Tuning a nanobody against an NrdI-like protein

The target is a putative NrdI-like protein from Lactobacillales. The site covered by our nanobody lies toward the target's C-terminus, where helices and loops present a mix of charged side chains, hydrophobic patches and exposed backbone.

Target sequence: MKVYFEFRNGVFVKVVYLSLTGKTRQFVKKLNWDFIEISKKNSTVQMEEPYIVITPTYGEQVANFFYEFIDFGENRSLLKGVAGSGNRNFNTSFCSNARALAVKYEIPLLHCFENQGTDKDVQILIEKVREIG

Starting nanobody: EVQLVESGGGLVQPGGSLRLSCAASGFTSEDYETSWVRQAPGKGLEWVATINEDTGGTDYVDSVKGRFTISRDNAKKSLYLQMNSLRAEDTAVYYCAKIGIVPNARYYRGQGTLVTVSS

Predicted complex (target, then binder):
Amino acid sequence: MKVYFEFRNGVFVKVVYLSLTGKTRQFVKKLNWDFIEISKKNSTVQMEEPYIVITPTYGEQVANFFYEFIDFGENRSLLKGVAGSGNRNFNTSFCSNARALAVKYEIPLLHCFENQGTDKDVQILIEKVREIG
Amino acid sequence: EVQLVESGGGLVQPGGSLRLSCAASGFTSEDYETSWVRQAPGKGLEWVATINEDTGGTDYVDSVKGRFTISRDNAKKSLYLQMNSLRAEDTAVYYCAKIGIVPNARYYRGQGTLVTVSS
Repeated sequence: MKVYFEFRNGVFVKVVYLSLTGKTRQFVKKLNWDFIEISKKNSTVQMEEPYIVITPTYGEQVANFFYEFIDFGENRSLLKGVAGSGNRNFNTSFCSNARALAVKYEIPLLHCFENQGTDKDVQILIEKVREIG
Repeated sequence: EVQLVESGGGLVQPGGSLRLSCAASGFTSEDYETSWVRQAPGKGLEWVATINEDTGGTDYVDSVKGRFTISRDNAKKSLYLQMNSLRAEDTAVYYCAKIGIVPNARYYRGQGTLVTVSS
């Protein structure tokens, strides 16, 4: 609430995300931060500000899009952490893409949440990102 | 000083078992989750299993669920991976890792221990 509004007006950290089913996009909208949704068409955009990644668990192709984005230009140096979305009901590797990125780029795993996330998930991520700055 | 040292790798036949150990020092539990990661020949790193140091909660990649068990001994500052029903596709170098769960926490990984599953 109060912290949420302060981030919106003075946030120095952007969100880069991909959404397969719309669930990750719904979570990102709850953050009310500047964001970039990546796709085949914009996977080579140079970031100019610190950012975090939010990735769904599904699809090995998802990880490749993030590899291309993060390795482009100076983007790797601006990456501050990763969060993951998923769904434990499908008996899939919950948060596995986010953990793979954390391992590959040696960055913090900030939060893992199910589906579009809850208000508590939003608050947890906001509090962690505030500690970056 | 932060240290992670893996041991327990070796050659084992399909269906066999191994227990990996990781000696860890210099970490606070609230800043990290502790993981096993692996790298198969010619492949990238794959996250395998995680234990939360504060809650003891665990997560596994689907390919190892029911076969692998991550555990810890806080008194000895050790992490373990019990690997049962091993398959050829489990062949990899296995690393113990500390993945930061707060901003700016550093990532740590040991030197790895080789597991070969082959007839």

Every structure and every verdict on binding here comes from computation, not measurement. Residues are numbered sequentially along each chain, not by an antibody scheme.

In the starting model, the nanobody's E33 and D59 form salt bridges with target R99, while its framework rests against target S96, R99 and V103. Its CDR3 loop reaches across to target L109 and the helix carrying K128 and E131. Each round below compares a variant with the baseline, the best design up to that point.

1. What happens when G100Y puts a large ring into CDR3? Predicted binding is about the same, and the baseline stays. The glycine makes a backbone-to-backbone hydrogen bond with target L109, whereas the tyrosine packs against that residue and the pose shifts. Binder L45, D59 and I99 pick up contacts, but binder I101 loses its hydrogen bond to target K128, and P103 leaves target L110 and K128. The gains and losses seem to cancel.

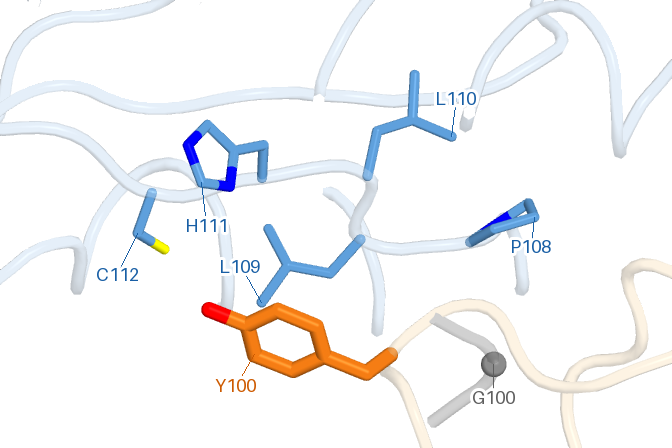
G100Y beside target P108, L109 and L110, with the old side chain in gray, the new one in orange and target residues in blue. Only one of the repeated predictions is pictured each time, with dashes for its possible hydrogen bonds; the discussion ignores those that don't recur across predictions.

2. How does the nanobody take D59Q in CDR2 together with P103L in CDR3? The pair is predicted to weaken binding greatly. In the baseline, D59 pairs with target R88 and R99, and P103 nestles among target L110, K128, E131 and I132. The variant cannot be placed reliably, so its contacts are unknown. Losing the negative charge or the proline's rigid fit could each be responsible.

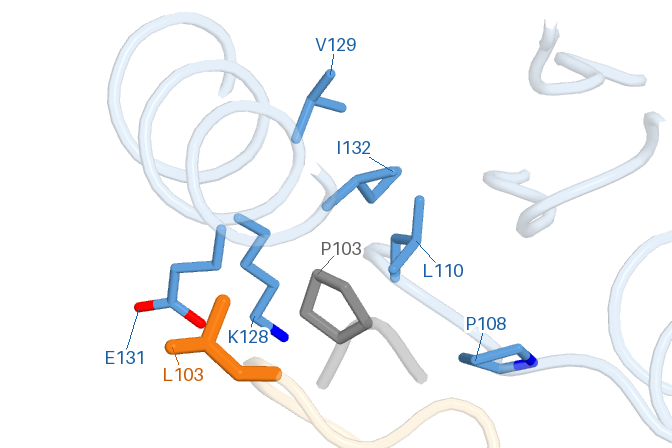
P103L laid onto the baseline pose, near target L110, K128, E131 and I132.

3. What does A105L, a larger hydrophobic residue in CDR3, do? It is computed to be highly unfavorable. The alanine only grazes target P108, and the leucine variant has no dependable binding pose. So slight a contact does not explain the result, though the extra bulk may disturb the shape of the loop.

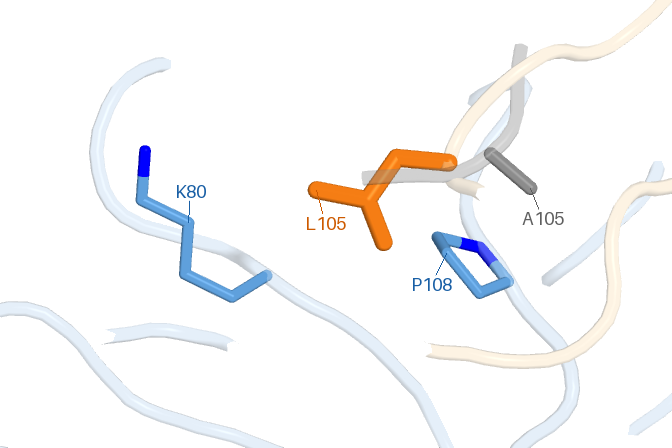
A105L overlaid on the baseline pose, with target K80 and P108.

4. And if Y107E swaps a CDR3 ring for an acid? Predicted binding weakens sharply. The tyrosine lies against target V103 and E106, and with glutamate there the model finds no convincing arrangement. A likely reason is that the substitution removes a packing surface while putting a negative charge beside the target's own E106.

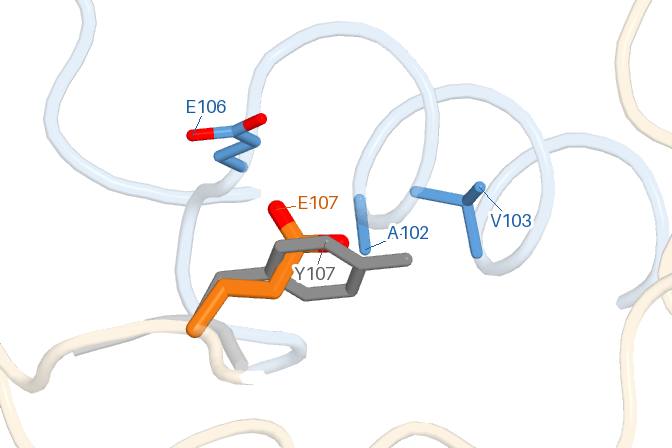
Y107E placed on the baseline pose, next to target A102, V103 and E106.

5. What comes of changing two CDR3 neighbors with P103D and N104L? Together they are computed to be very unfavorable, and no trustworthy pose emerges. Beforehand, N104 only brushes target P108, E131 and I132, while P103 sits against target L110, K128, E131 and I132. An aspartate would plausibly be uncomfortable among hydrophobic side chains and a glutamate, but the leucine's share of the effect is unknown.

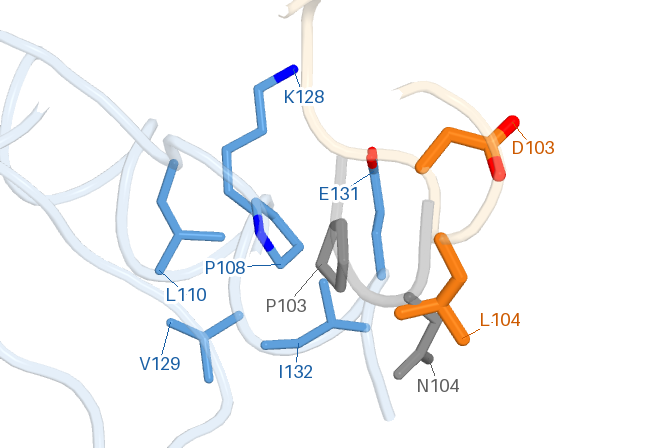
P103D and N104L with target P108, L110, K128, E131 and I132.

6. Does T50V in CDR2 make a difference? It is predicted to weaken binding. The threonine makes only glancing contact with target R99, yet the valine variant's position on the target is uncertain. Valine has nearly the same shape with a methyl in place of the hydroxyl, so polarity may matter here, although the contacts do not show how.

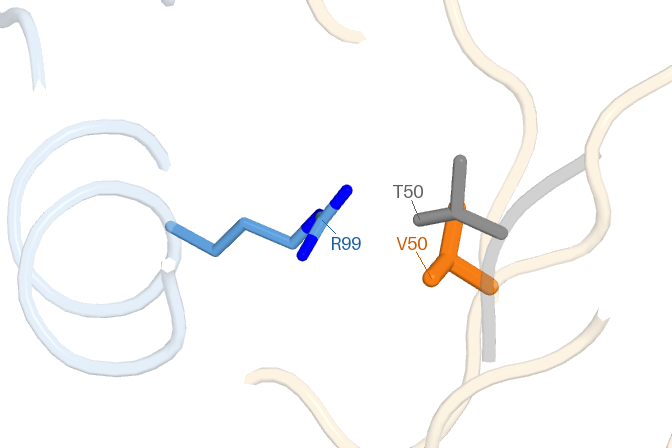
T50V next to target R99.

7. How does I101T, a smaller and more polar residue in CDR3, fare? It is predicted to strengthen binding and becomes part of the baseline. Both isoleucine and threonine hydrogen-bond to target K128 through their backbone, so the contacts offer no explanation. Perhaps a polar side chain better suits a position with no evident packing role.

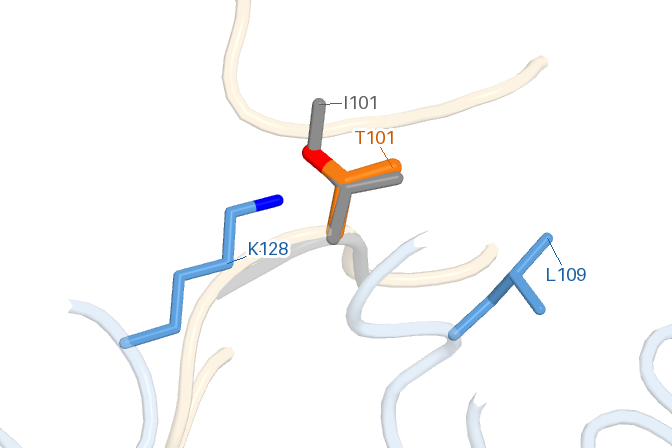
I101T with target L109 and K128.

8. What if E33D shortens the acid in CDR1? The change is computed to be unfavorable, so glutamate stays. Either residue forms a salt bridge with target R99. Since the charge is unchanged, glutamate's extra methylene may let it meet the arginine with better geometry.

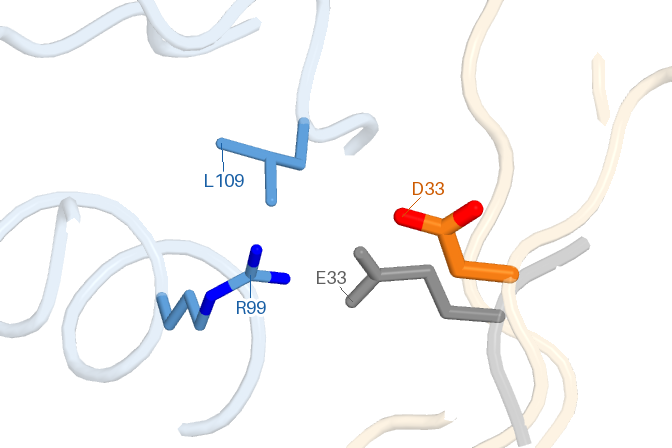
E33D with target R99 and L109.

9. What about E33D combined with D59S? This variant is also predicted to bind more weakly than the baseline. D33 keeps the bridge to target R99, but S59 gives up the bridges to target R88 and R99 and merely skims N91, T92, F94 and R99. Nearby, binder K65 gains contact with target T92, and binder D62 loses a hydrogen bond to the backbone of target S93. Because E33D is unfavorable alone, the serine's own effect is unclear.

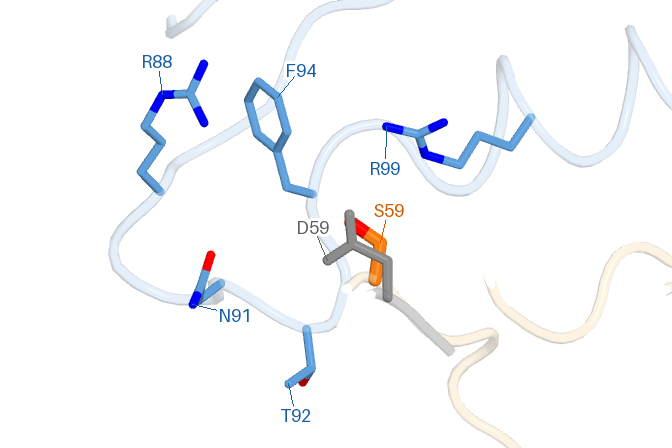
D59S among target R88, N91, T92, F94 and R99.

10. Where do E33Y and G100K take the design? They are predicted to weaken binding severely, leaving no credible pose to inspect. The tyrosine removes a salt bridge to target R99, and the lysine adds a long, charged side chain where glycine's backbone meets target L109. Either or both could account for the drop.

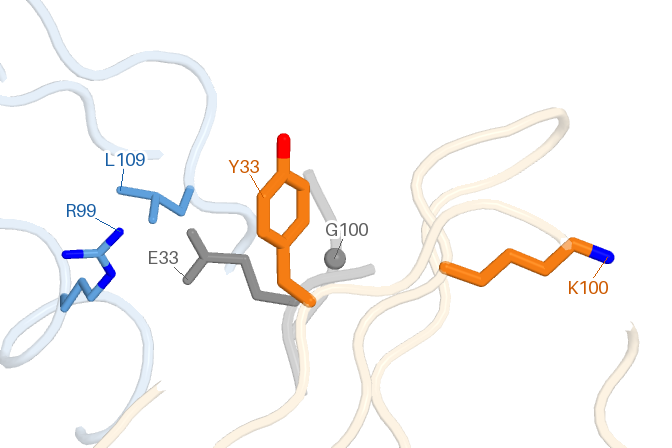
E33Y and G100K superimposed on the baseline pose, with target R99 and L109.

11. What does G100P do to CDR3? It is computed to be favorable and is carried forward alongside I101T. The backbone hydrogen bond with target L109 survives, and the proline ring adds packing against target P108. Proline also restricts the backbone far more than glycine, which may hold the loop in its bound shape. Unlike the tyrosine of round 1, it adds a contact without giving up the existing one.

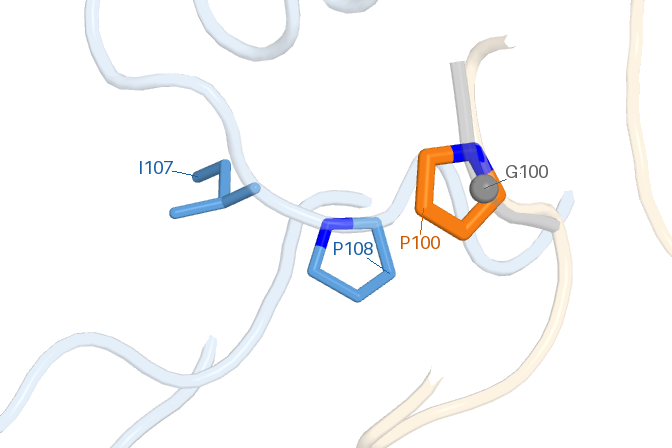
G100P beside target I107 and P108.

12. How do D59Y and Y107I work out together? The pair is predicted to strengthen binding, and both join the baseline. Y59 trades the salt bridges with target R88 and R99 for packing across target N91, T92, F94 and R99, and neighboring binder Y60 gains packing and a backbone-to-backbone hydrogen bond with target T92. I107 stays against target E106 but leaves V103, which binder I99 now touches. Binder D62 loses a hydrogen bond to target S93, and binder R109 loses a salt bridge to target E106. Broad aromatic packing may outweigh the lost charge pairs, but neither substitution can take the credit alone.

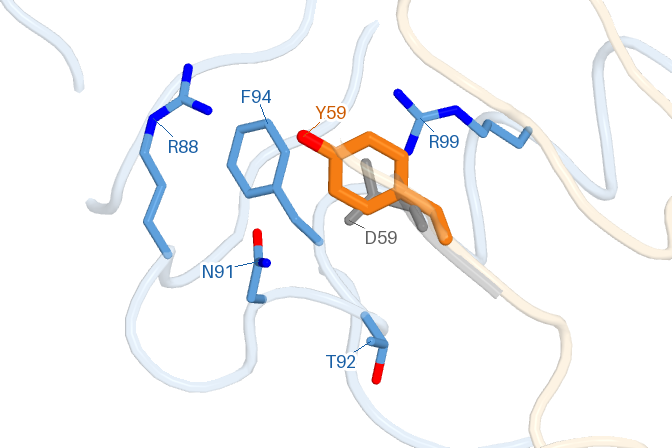
D59Y with target R88, N91, T92, F94 and R99.

13. What happens when Y59R replaces that ring with a positive charge? The substitution is computed to be unfavorable, and tyrosine remains. The arginine still packs against target N91, T92 and F94, and adds hydrogen bonds to N91, but it sits close to target R88 and R99. Binder D62 and K65 gain hydrogen bonds, while binder N104 loses its contacts with target I132 and G133. Repulsion between the arginines probably costs more than the new bonds return.

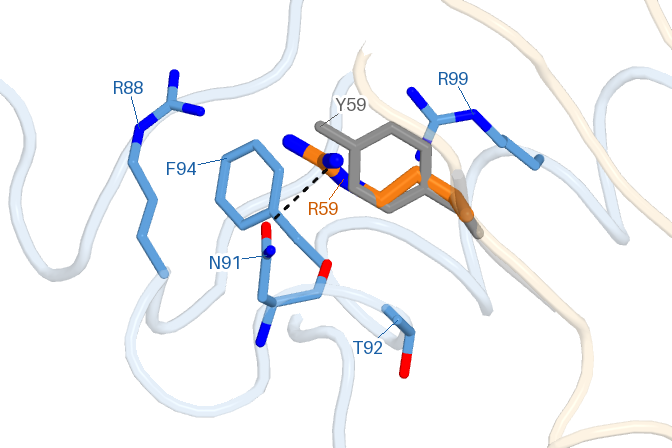
Y59R among target R88, N91, T92, F94 and R99.

14. How does the interface respond to E33R in CDR1? Binding is predicted to weaken drastically. The glutamate pairs with target R99, whereas the arginine variant has no reliable placement. Turning attraction into repulsion is the likely cause. Read with round 8, this suggests that both charge and reach matter at position 33.

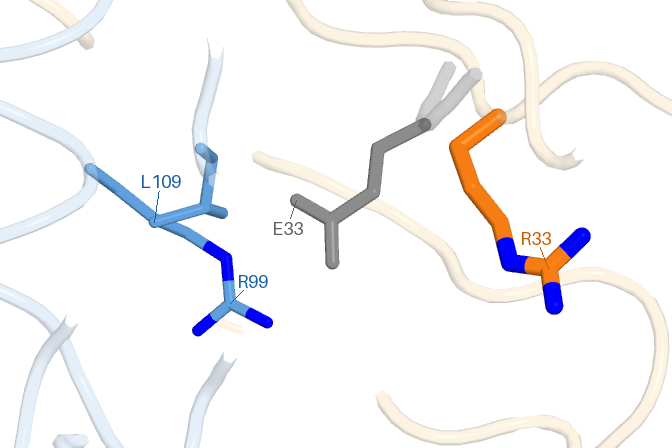
E33R laid onto the baseline pose, near target R99 and L109.

15. What about P103Y, with I107Y restoring the earlier tyrosine? The combination is computed to be unfavorable, and the baseline holds. Y103 keeps contact with target E131 and I132 and reaches K80, but loses L110 and K128. Next door, binder N104 loses its hydrogen bonds to the target backbone at E131 and G133, along with its packing on I132. Y107 touches target E106 as isoleucine does, the polar contacts lost in round 12 return, and binder V102 meets target K128. The losses cluster around position 103, which points to a poorer fit there without isolating it.

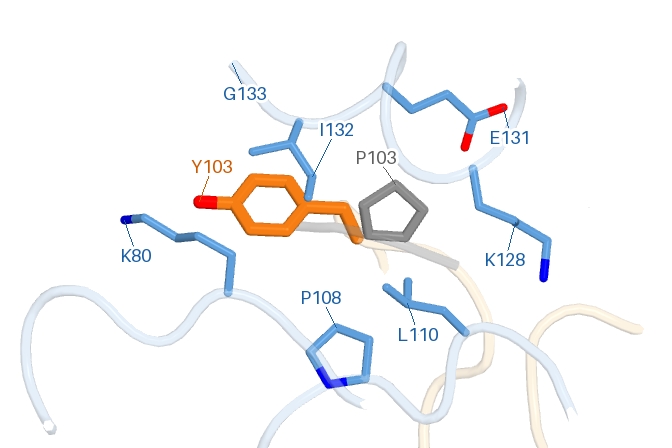
P103Y with target K80, L110, K128, E131, I132 and G133.

The best design of the series is the one from round 12, carrying D59Y, G100P, I101T and Y107I. It is predicted to bind far more strongly than the starting nanobody, and its interface is modelled with confidence.

Final nanobody: EVQLVESGGGLVQPGGSLRLSCAASGFTSEDYETSWVRQAPGKGLEWVATINEDTGGTYYVDSVKGRFTISRDNAKKSLYLQMNSLRAEDTAVYYCAKIPTVPNARIYRGQGTLVTVSS

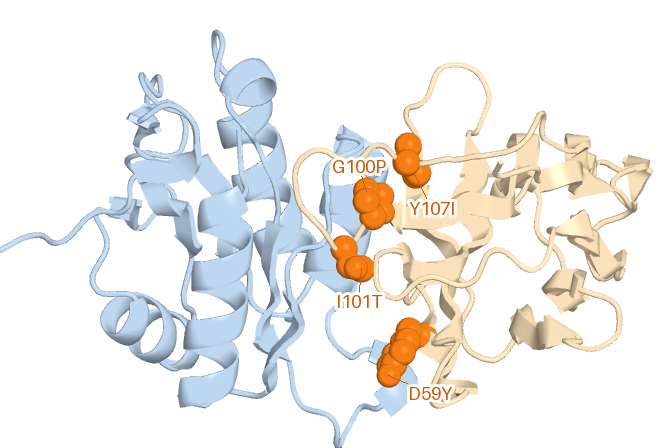
The whole final complex, with the target in pale blue, the nanobody in pale orange and the side chains that differ from the start as orange spheres.

So what does this target want? Around target R99, the predictions favor a glutamate at binder position 33 for the salt bridge, and a tyrosine at 59 spread over target N91, T92 and F94, at least when paired with isoleucine at 107. Binder V37, L45, W47 and I99 give target V103 a hydrophobic cover, though these positions are never varied.

In CDR3, the predictions favor a compact fit: proline at 100 against target P108 with the backbone bond to L109 intact, threonine at 101, and proline at 103 among target L110, K128, E131 and I132. Every variant replacing that second proline fares worse, though each also carries another substitution. Binder N104, which bonds to the target backbone, looks worth keeping, as do the small A105 and polar T50. The models argue against a shorter acid at 33, arginine at 33 or 59 facing the target's arginines, and glutamate at 107 beside target E106.